The starting design is an 81-residue minibinder whose three helices lie against strands and loops of its target, an MD-2-related lipid-recognition domain-containing protein from Entelegynae spiders. All structures and binding effects described here are computed, and none has been measured.

Target sequence: MIPTTSFLFLVVAAFSLAEAKKIEVLPCINNGGDVISVHVEPCDKEPCEIPKGTSAVISVKCISNVDAQKLRLSVWADLAGVELPYPGMKRDACKGKNITCPITKGQEINYVQNFEVRKFFPNVETKARFNLKTNDNQDKVVCCFRAPVKVVSAPDVKK

Starting binder sequence: QNLNAAEIMEFKYYIMSKVLTKMEKKKDKKKKDDDDDDDEDDDFLEDFAEKAGIKGDDGLKDLMLYVFYIFSIILLKLKNQ

Structure prediction before any mutation:
Amino acid sequence: MIPTTSFLFLVVAAFSLAEAKKIEVLPCINNGGDVISVHVEPCDKEPCEIPKGTSAVISVKCISNVDAQKLRLSVWADLAGVELPYPGMKRDACKGKNITCPITKGQEINYVQNFEVRKFFPNVETKARFNLKTNDNQDKVVCCFRAPVKVVSAPDVKK
Amino acid sequence: QNLNAAEIMEFKYYIMSKVLTKMEKKKDKKKKDDDDDDDEDDDFLEDFAEKAGIKGDDGLKDLMLYVFYIFSIILLKLKNQ
Repeated sequence: MIPTTSFLFLVVAAFSLAEAKKIEVLPCINNGGDVISVHVEPCDKEPCEIPKGTSAVISVKCISNVDAQKLRLSVWADLAGVELPYPGMKRDACKGKNITCPITKGQEINYVQNFEVRKFFPNVETKARFNLKTNDNQDKVVCCFRAPVKVVSAPDVKK
Repeated sequence: QNLNAAEIMEFKYYIMSKVLTKMEKKKDKKKKDDDDDDDEDDDFLEDFAEKAGIKGDDGLKDLMLYVFYIFSIILLKLKNQ
């Protein structure tokens, strides 16, 4: 009767917290492309809190200033001011990321990347750098940004 | 920042285990028959090698040394923050 109504509202509220959020990003030190928007799902507030052992989906829209036959993506995490590559993602950005290669100068690129936070990764508020580059000898940046993120402990098991 | 040294050491050990696994595979030189896997670990280690300026087939020992070096820097910075 009464408890049933309250229980349903709690479930609905939990699902509404799983919406994609457009976030504010920082430029890379070396300029690269025009980043139009970055969305993170789930993200309730900035910096997006991502529990260990869970994943977020990053959706990126940018405009390339270069032609490229092939693309690579690398993700870097800052730990105490030292940037390290982040594991678990394939470098070939022409597969599985919603990019059709080749790309041409002036083309709008919309790519998607699943970002799993491993359980061994530290709790930290940091910036993740998403660096999309040509996969050739020219080594040119197509689209690069730094996303503030907060890695948190996994939530307690609900009873 | 409230970085935990034990968690950072776990990340270091994860990276070291990936380098050691790749050293084992280099001895074999043949992974074609079990290629259902992505080469996500190879891509990850190549990013590390690129950061370190390490090149060539014999760079894995140098990469391991770089891992020890870079994590010593991280841990020192934690002590001073």

Helix 1 sits by the target's Phe120 to Asn123, helix 2 follows its Pro85 to Arg91 and reaches Trp76, and helix 3 rests on its Ala80, Val82 and Leu84. Each step edits the best binder so far, called the incumbent, which is initially the starting design.

Step 1 combines E46M, D47H and I74M. Glu46 forms a salt bridge with target Arg91, Asp47 lies against target Trp76 and Pro85, and Ile74 meets target Val82 and Leu84. According to the prediction, the variant binds far worse than the incumbent. No reliable bound arrangement emerges, so the loss cannot be traced to a particular contact.

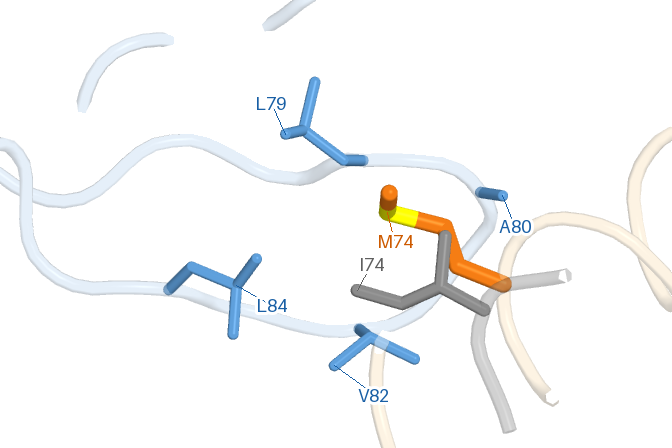
I74M is shown near target Leu79, Ala80, Val82 and Leu84, with the old side chain gray, the new one orange and target residues blue. Throughout, dashed lines are the polar contacts of just the one model drawn; some don't hold up in repeat predictions, and the text doesn't count them.

Step 2 makes Q1K, F44W and D47W. Gln1 grazes target Val124 and Glu125, Phe44 covers target Pro85, Tyr86 and Pro87, and Asp47 adjoins target Trp76 and Pro85. The edits greatly weaken predicted binding. The binder's placement becomes uncertain, perhaps because two tryptophans one helical turn apart are too bulky for this surface.

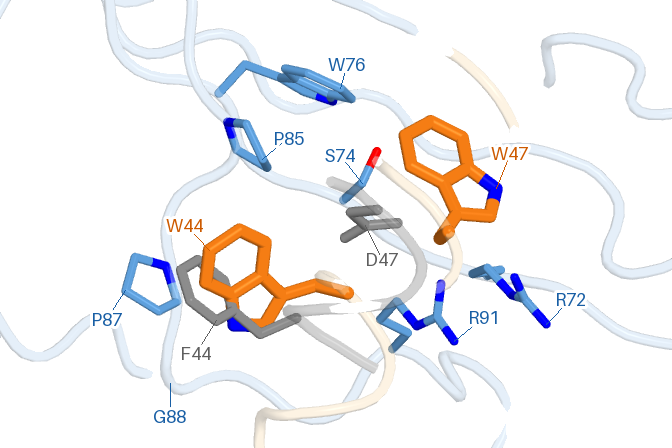
D47W and F44W are shown with target Trp76, Pro85, Pro87 and Arg91.

Step 3 introduces L20K, K51E, D62E and K77R. Lys51 rests on target Trp76 and hydrogen-bonds to the backbone of target Glu83, Lys77 touches target Ala80, and binder Leu20 and Asp62 have no steady partner. The variant is modelled to bind less strongly than the incumbent. Arg77 gains a hydrogen bond to the target's Ala80 backbone. Glu51 stays on the tryptophan but cannot donate the lysine's hydrogen bond and brings a like charge near target Glu83, a plausible cause of the decline.

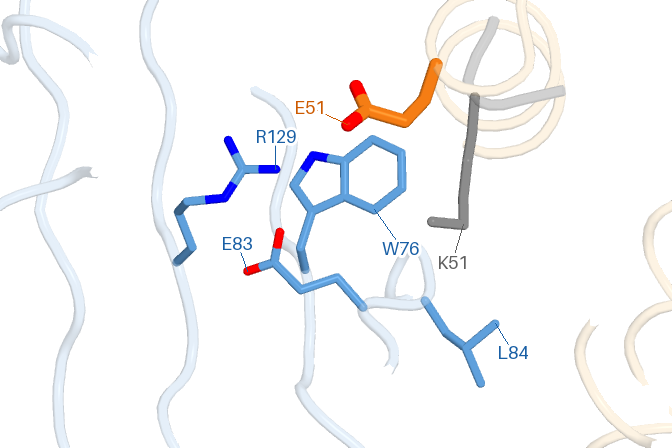
K51E is shown with target Trp76, Glu83, Leu84 and Arg129.

Step 4 tests E40N, F44M, I74V and K77I. Glu40 lies along target Gly88, Met89 and Lys90, and Phe44 along target Pro85 to Pro87, while Ile74 and Lys77 together cover target Ala80, Val82 and Leu84. The prediction has this variant binding worse than the incumbent. Most contacts persist, and Asn40 adds a hydrogen bond to the target's Gly88 backbone. However, the shorter Val74 no longer reaches target Leu84 and binder Lys51 loses its hydrogen bond, which may outweigh that gain.

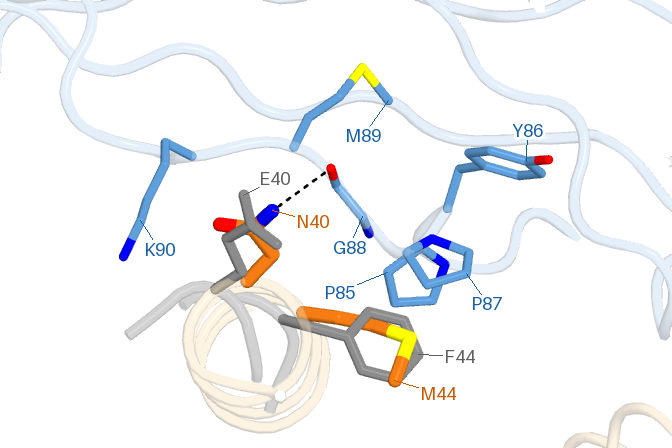
E40N and F44M are shown along target Pro85 to Lys90.

Step 5 applies E7D, D39Y and I74L. Glu7 pairs with target Lys52, touches target Pro122 and hydrogen-bonds to the target's Asn123 backbone. Asp39 brushes target Lys90, and Ile74 contacts target Val82 and Leu84. These edits weaken computed binding. Asp7 keeps only the salt bridge, and Leu74 trades target Leu84 for Leu79. Binder Asp47 gains a salt bridge to target Arg72, but binder Leu3, Glu40 and Asp43 lose contacts, suggesting a generally looser fit.

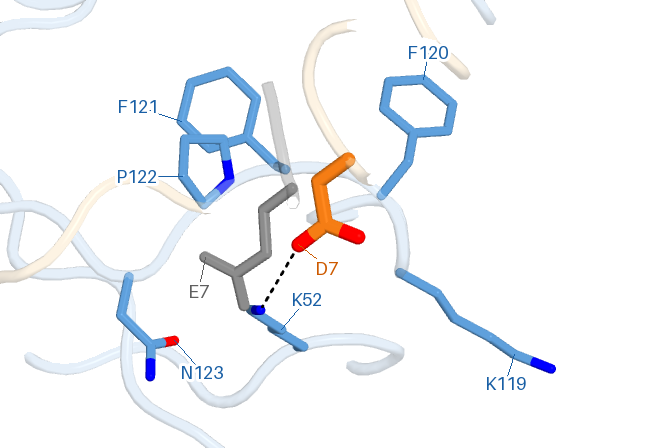
E7D is shown with target Lys52, Pro122 and Asn123.

Step 6 brings together L3F, F11K, D47N and I74V. Leu3 touches target Ala80 and Val124, and Phe11 nestles among target Leu79, Leu84, Pro87, Phe120 and Phe121. Asp47 meets target Trp76 and Pro85, and Ile74 meets target Val82 and Leu84. The variant is expected to bind far less strongly than the incumbent. It has no dependable pose, and placing a charged lysine in the hydrophobic pocket is a likely contributor.

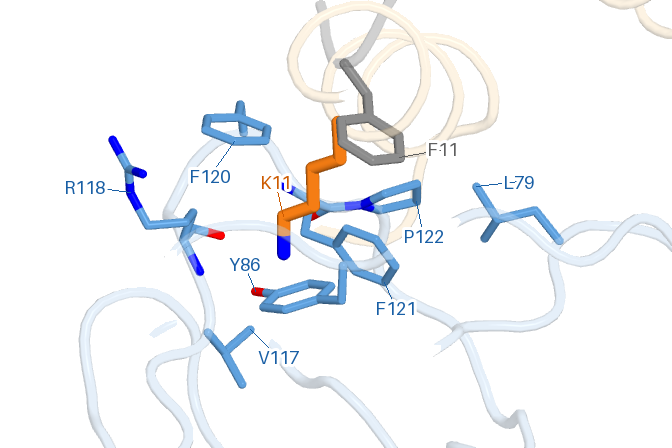
F11K, laid onto the incumbent's pose, is shown with target Leu79, Phe120 and Phe121.

Step 7 makes E10Q, D47Y and F71Y. Glu10 skims target Phe120, Asp47 lies on target Trp76 and Pro85, and Phe71 touches target Leu84. By the prediction, the variant binds worse than the incumbent. The binder shifts, with Gln10 meeting target Lys119, Tyr47 extending to target Leu84 and Tyr71 hydrogen-bonding to the target's Phe120 backbone. The new contacts may not repay the move, which pulls Leu3 from target Ala80 and Val124, and Glu7 from target Pro122.

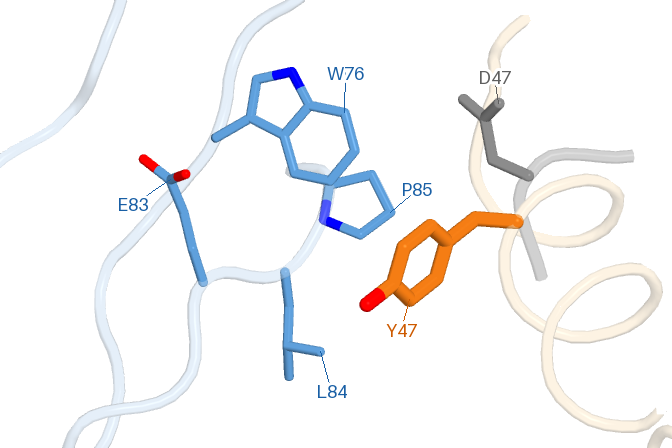
D47Y is shown with target Trp76, Leu84 and Pro85, with the old binder laid onto the new pose.

Step 8 combines I8F, E10L and K51R. Ile8 rests on target Pro122, Glu10 is at the edge of target Phe120, and Lys51 links target Trp76 and the Glu83 backbone. The combination sharply weakens predicted binding. The complex is too uncertain for its contacts to explain why.

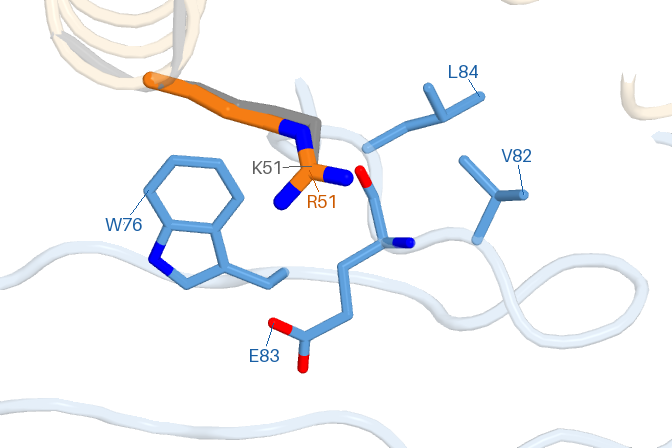
K51R is shown with target Trp76, Val82, Glu83 and Leu84.

Step 9 introduces E7G, D47K, F48R and I70G. Glu7 engages target Lys52, Pro122 and Asn123, and Asp47 engages target Trp76 and Pro85. Phe48 covers target Leu84 and Pro85, and Ile70 covers target Val82 and Leu84. Modelled binding is far weaker than the incumbent's. No convincing pose is found, plausibly because the glycines remove contacting side chains and destabilize helices, while arginine puts charge against a nonpolar surface.

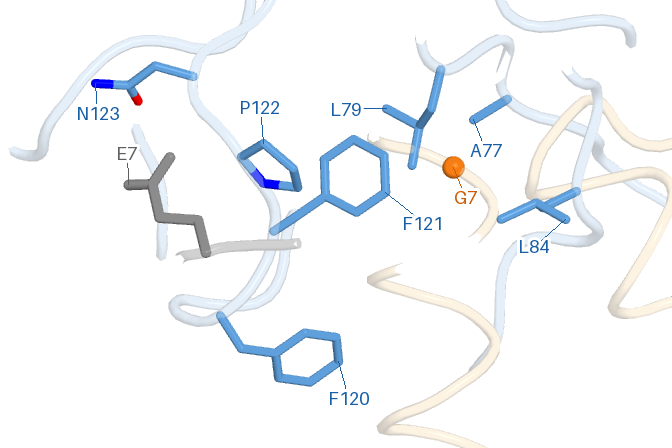
E7G, laid onto the incumbent's pose, is shown with target Phe120 to Asn123.

Step 10 tests I8F, E50D, I74L and K77W. Ile8 touches target Pro122, Glu50 forms a salt bridge with target Arg72, Ile74 meets target Val82 and Leu84, and Lys77 meets target Ala80. The variant is predicted to bind far worse than the incumbent. Its position is unresolved. I8F is shared with step 8, so crowding at the proline is possible, although neither step isolates that edit.

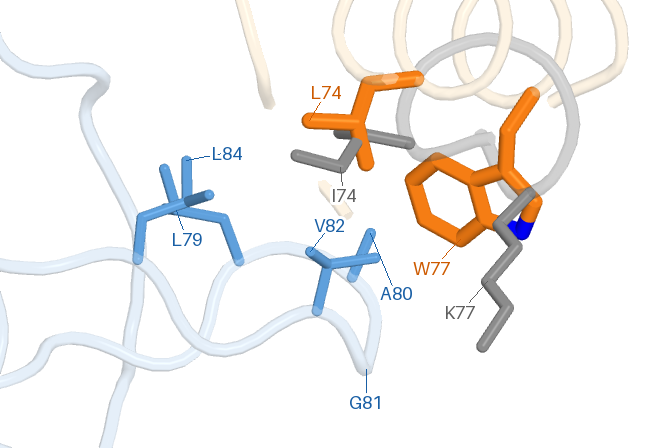
I74L and K77W are shown with target Leu79, Ala80, Val82 and Leu84.

Step 11 applies E40D, F71R and L78N. Glu40 follows target Gly88 to Lys90, Phe71 sits on target Leu84, and Leu78 just reaches target Ala80. The edits greatly reduce computed binding. No trustworthy interface remains to inspect, but making two hydrophobic residues of helix 3 polar could disturb both target contact and the binder's own fold.

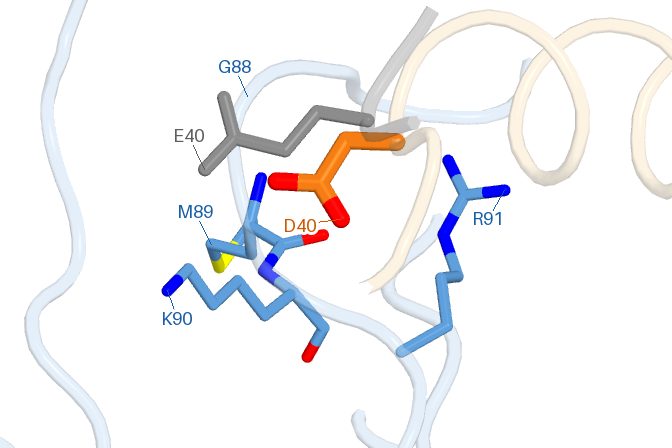
E40D is shown with target Gly88, Met89, Lys90 and Arg91.

Step 12 makes Q1R, F11Y, F48E and K77I. Gln1 brushes target Val124 and Glu125, Phe11 fills the hydrophobic pocket, Phe48 covers target Leu84 and Pro85, and Lys77 touches target Ala80. The variant is expected to bind much less strongly than the incumbent. It cannot be placed with confidence. As in step 9, a charge replaces Phe48, a likely cost, and the tyrosine hydroxyl may also suit the pocket poorly.

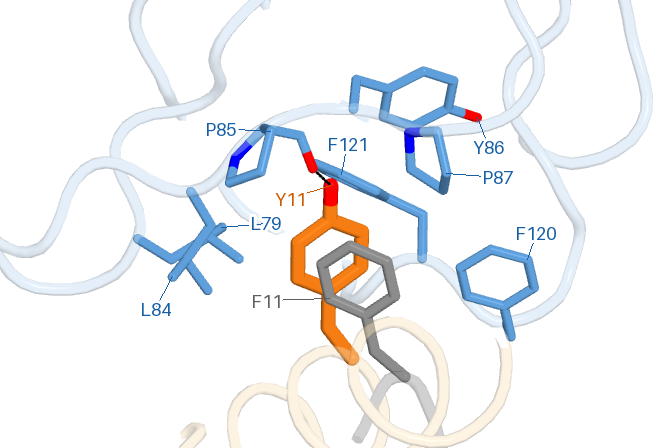
F11Y is shown among target Leu79, Leu84, Pro87, Phe120 and Phe121.

Step 13 combines E7D, D38Q and D39L. Glu7 contacts target Lys52, Pro122 and Asn123, binder Asp38 has no steady partner, and Asp39 grazes target Lys90. According to the prediction, the variant binds about as well as the incumbent, which is retained. Asp7 keeps the salt bridge and proline contact but lacks the backbone hydrogen bond. Binder Asp36 gains a salt bridge to target Lys90, possibly offsetting this loss and that of Glu40's contact with target Met89.

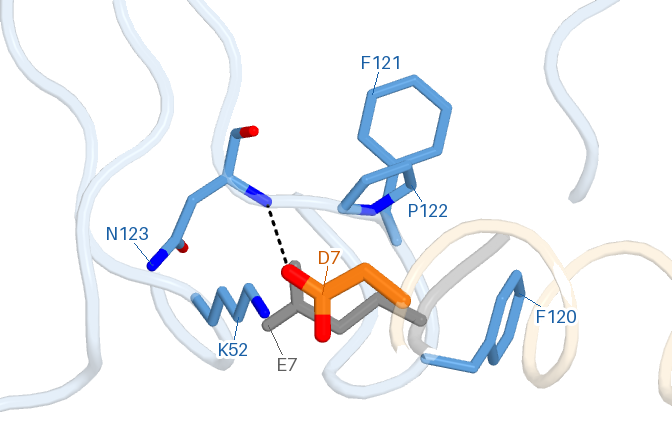
E7D is shown beside target Lys52 and Phe120 to Asn123.

Step 14 introduces E10K, Y14M and F48N. Glu10 skims target Phe120, Tyr14 lies on target Pro87 and Phe120 and hydrogen-bonds to target Arg118, and Phe48 rests on target Leu84 and Pro85. These edits severely weaken modelled binding. The pose is indeterminate, and the removal of two aromatic rings from the nonpolar interface is a reasonable explanation.

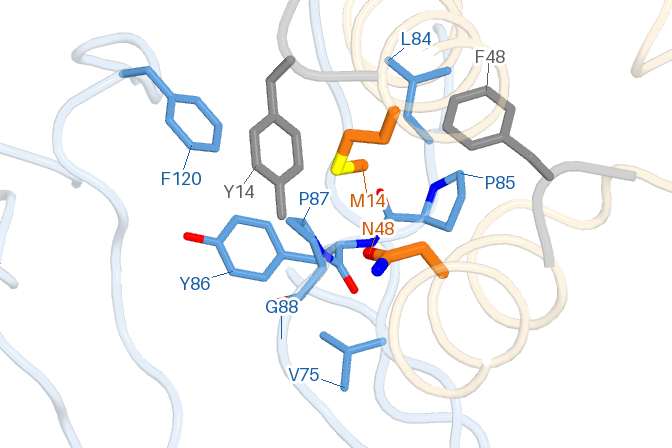
Y14M and F48N, laid onto the incumbent's pose, are shown with target Leu84, Pro85, Pro87 and Phe120.

Step 15 tests D37E, E40K, E46L and K77R. Binder Asp37 has no steady partner, Glu40 follows target Gly88 to Lys90, Glu46 pairs with target Arg91, and Lys77 touches target Ala80. The variant is predicted to bind more strongly than the incumbent and replaces it, carrying all four edits forward. Lys40 keeps the loop contacts, Leu46 gives up the salt bridge, and binder Asp43 gains contact with target Lys90. Arg77 hydrogen-bonds to the target's Ala80 backbone. That bond may help, but it also formed in step 3, where predicted binding fell, and no single edit can be credited.

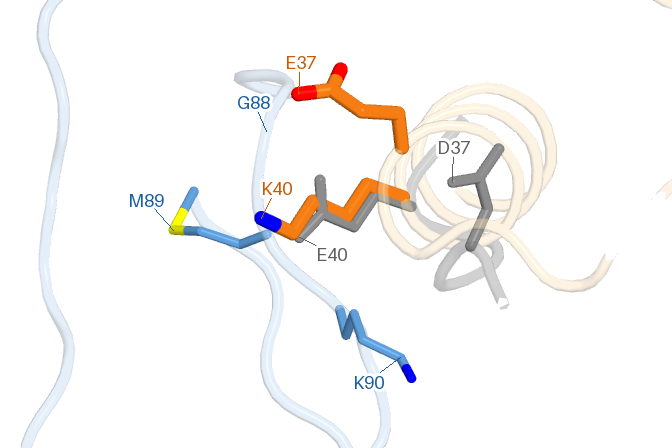
E40K and D37E are shown with target Gly88, Met89 and Lys90.

Step 16 applies D38N, Y69G and L78V. Binder Asp38 and Tyr69 make no lasting contact with the target, and Leu78 only brushes target Ala80. The edits improve predicted binding, and all three pass into the new incumbent. Asn38 and Gly69 still lack steady partners and Val78 remains marginal, so the contacts do not explain the gain.

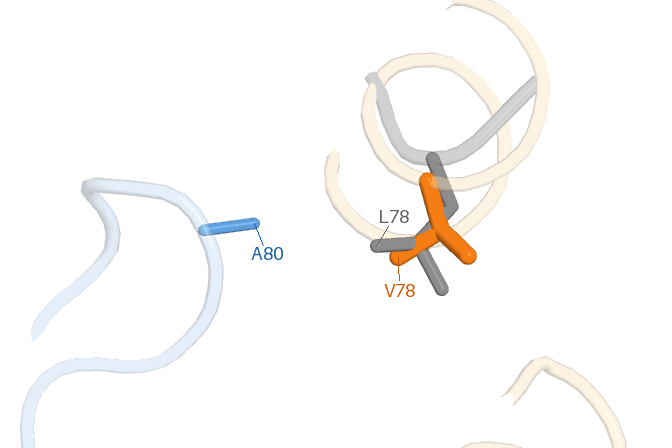
L78V is shown with target Ala80.

Step 17 makes L3Q, E37A, K51R and I70L. Leu3 rests on target Ala80 and Val124, Glu37 now grazes target Arg118, Lys51 engages target Trp76 and Glu83, and Ile70 covers target Val82 and Leu84. The variant is computed to bind far worse than the incumbent. Arg51 preserves the lysine's contacts, but Gln3 and Ala37 have no steady partner, Leu70 misses target Leu84, and Glu7 loses its bond to target Asn123. The lost nonpolar contacts may be responsible, despite some gains elsewhere, although K51R also accompanied the decline in step 8.

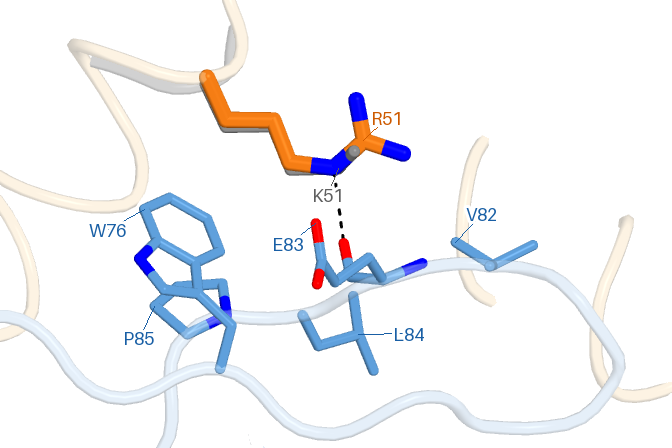
K51R is shown beside target Trp76 and Val82 to Pro85.

Step 18 combines N4D, D47T, G56I and I70K. Binder loop residues Asn4 and Gly56 have no steady partner. Asp47 lies on target Trp76 and Pro85 and now pairs with target Arg91, while Ile70 meets target Val82 and Leu84. Expected binding is far weaker than the incumbent's. No reliable pose results. Threonine cannot keep the salt bridge, and lysine brings charge to a hydrophobic patch, either of which could contribute.

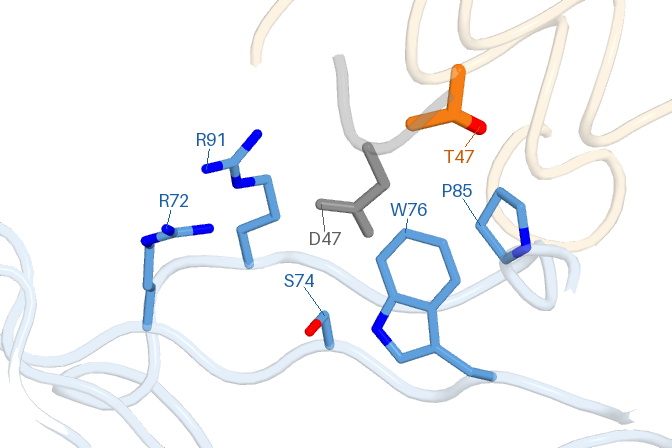
D47T, laid onto the incumbent's pose, is shown with target Trp76, Pro85 and Arg91.

The best design overall comes from step 16 and is predicted to bind far better than the start, with a confidently modelled interface. It carries D37E, D38N, E40K, E46L, Y69G, K77R and L78V.

Final binder sequence: QNLNAAEIMEFKYYIMSKVLTKMEKKKDKKKKDDDDENDKDDDFLLDFAEKAGIKGDDGLKDLMLYVFGIFSIILLRVKNQ

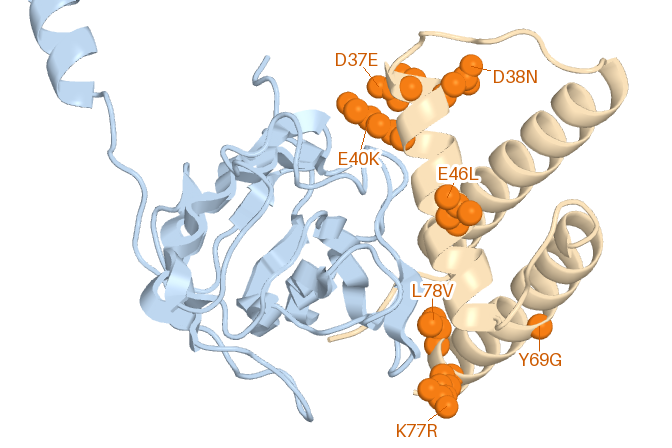
The whole final complex is shown with the target pale blue, the binder pale orange and the side chains that differ from the start as orange spheres.

The predictions favor a binder that covers the target's nonpolar surface around Val82, Leu84, Pro85, Pro87 and Phe120 to Pro122. On the binder, this means aromatic rings at Phe11, Tyr14, Phe44, Phe48 and Phe71, bordered by aliphatic Leu3, Ile8, Ile70 and Ile74. Around that core, they favor acidic binder residues at positions 7, 36, 47 and 50, facing target Lys52, Lys90, Arg91 and Arg72 respectively. Binder Asp43, Lys51 and Arg77 add hydrogen bonds to the target backbone at Arg91, Glu83 and Ala80.

The room for change appears to lie at the periphery, where binder position 40 accepts lysine and the salt bridge from position 46 is dispensable. Because every edit came with others, the cautions are inferences. The predictions disfavor charge at binder positions 11, 48, 70 and 71, an acid at 51, phenylalanine at 8, and edits that give up contact with target Leu84. Every variant replacing binder Asp47 or Ile74 is also predicted to bind worse, even when the replacement is chemically similar.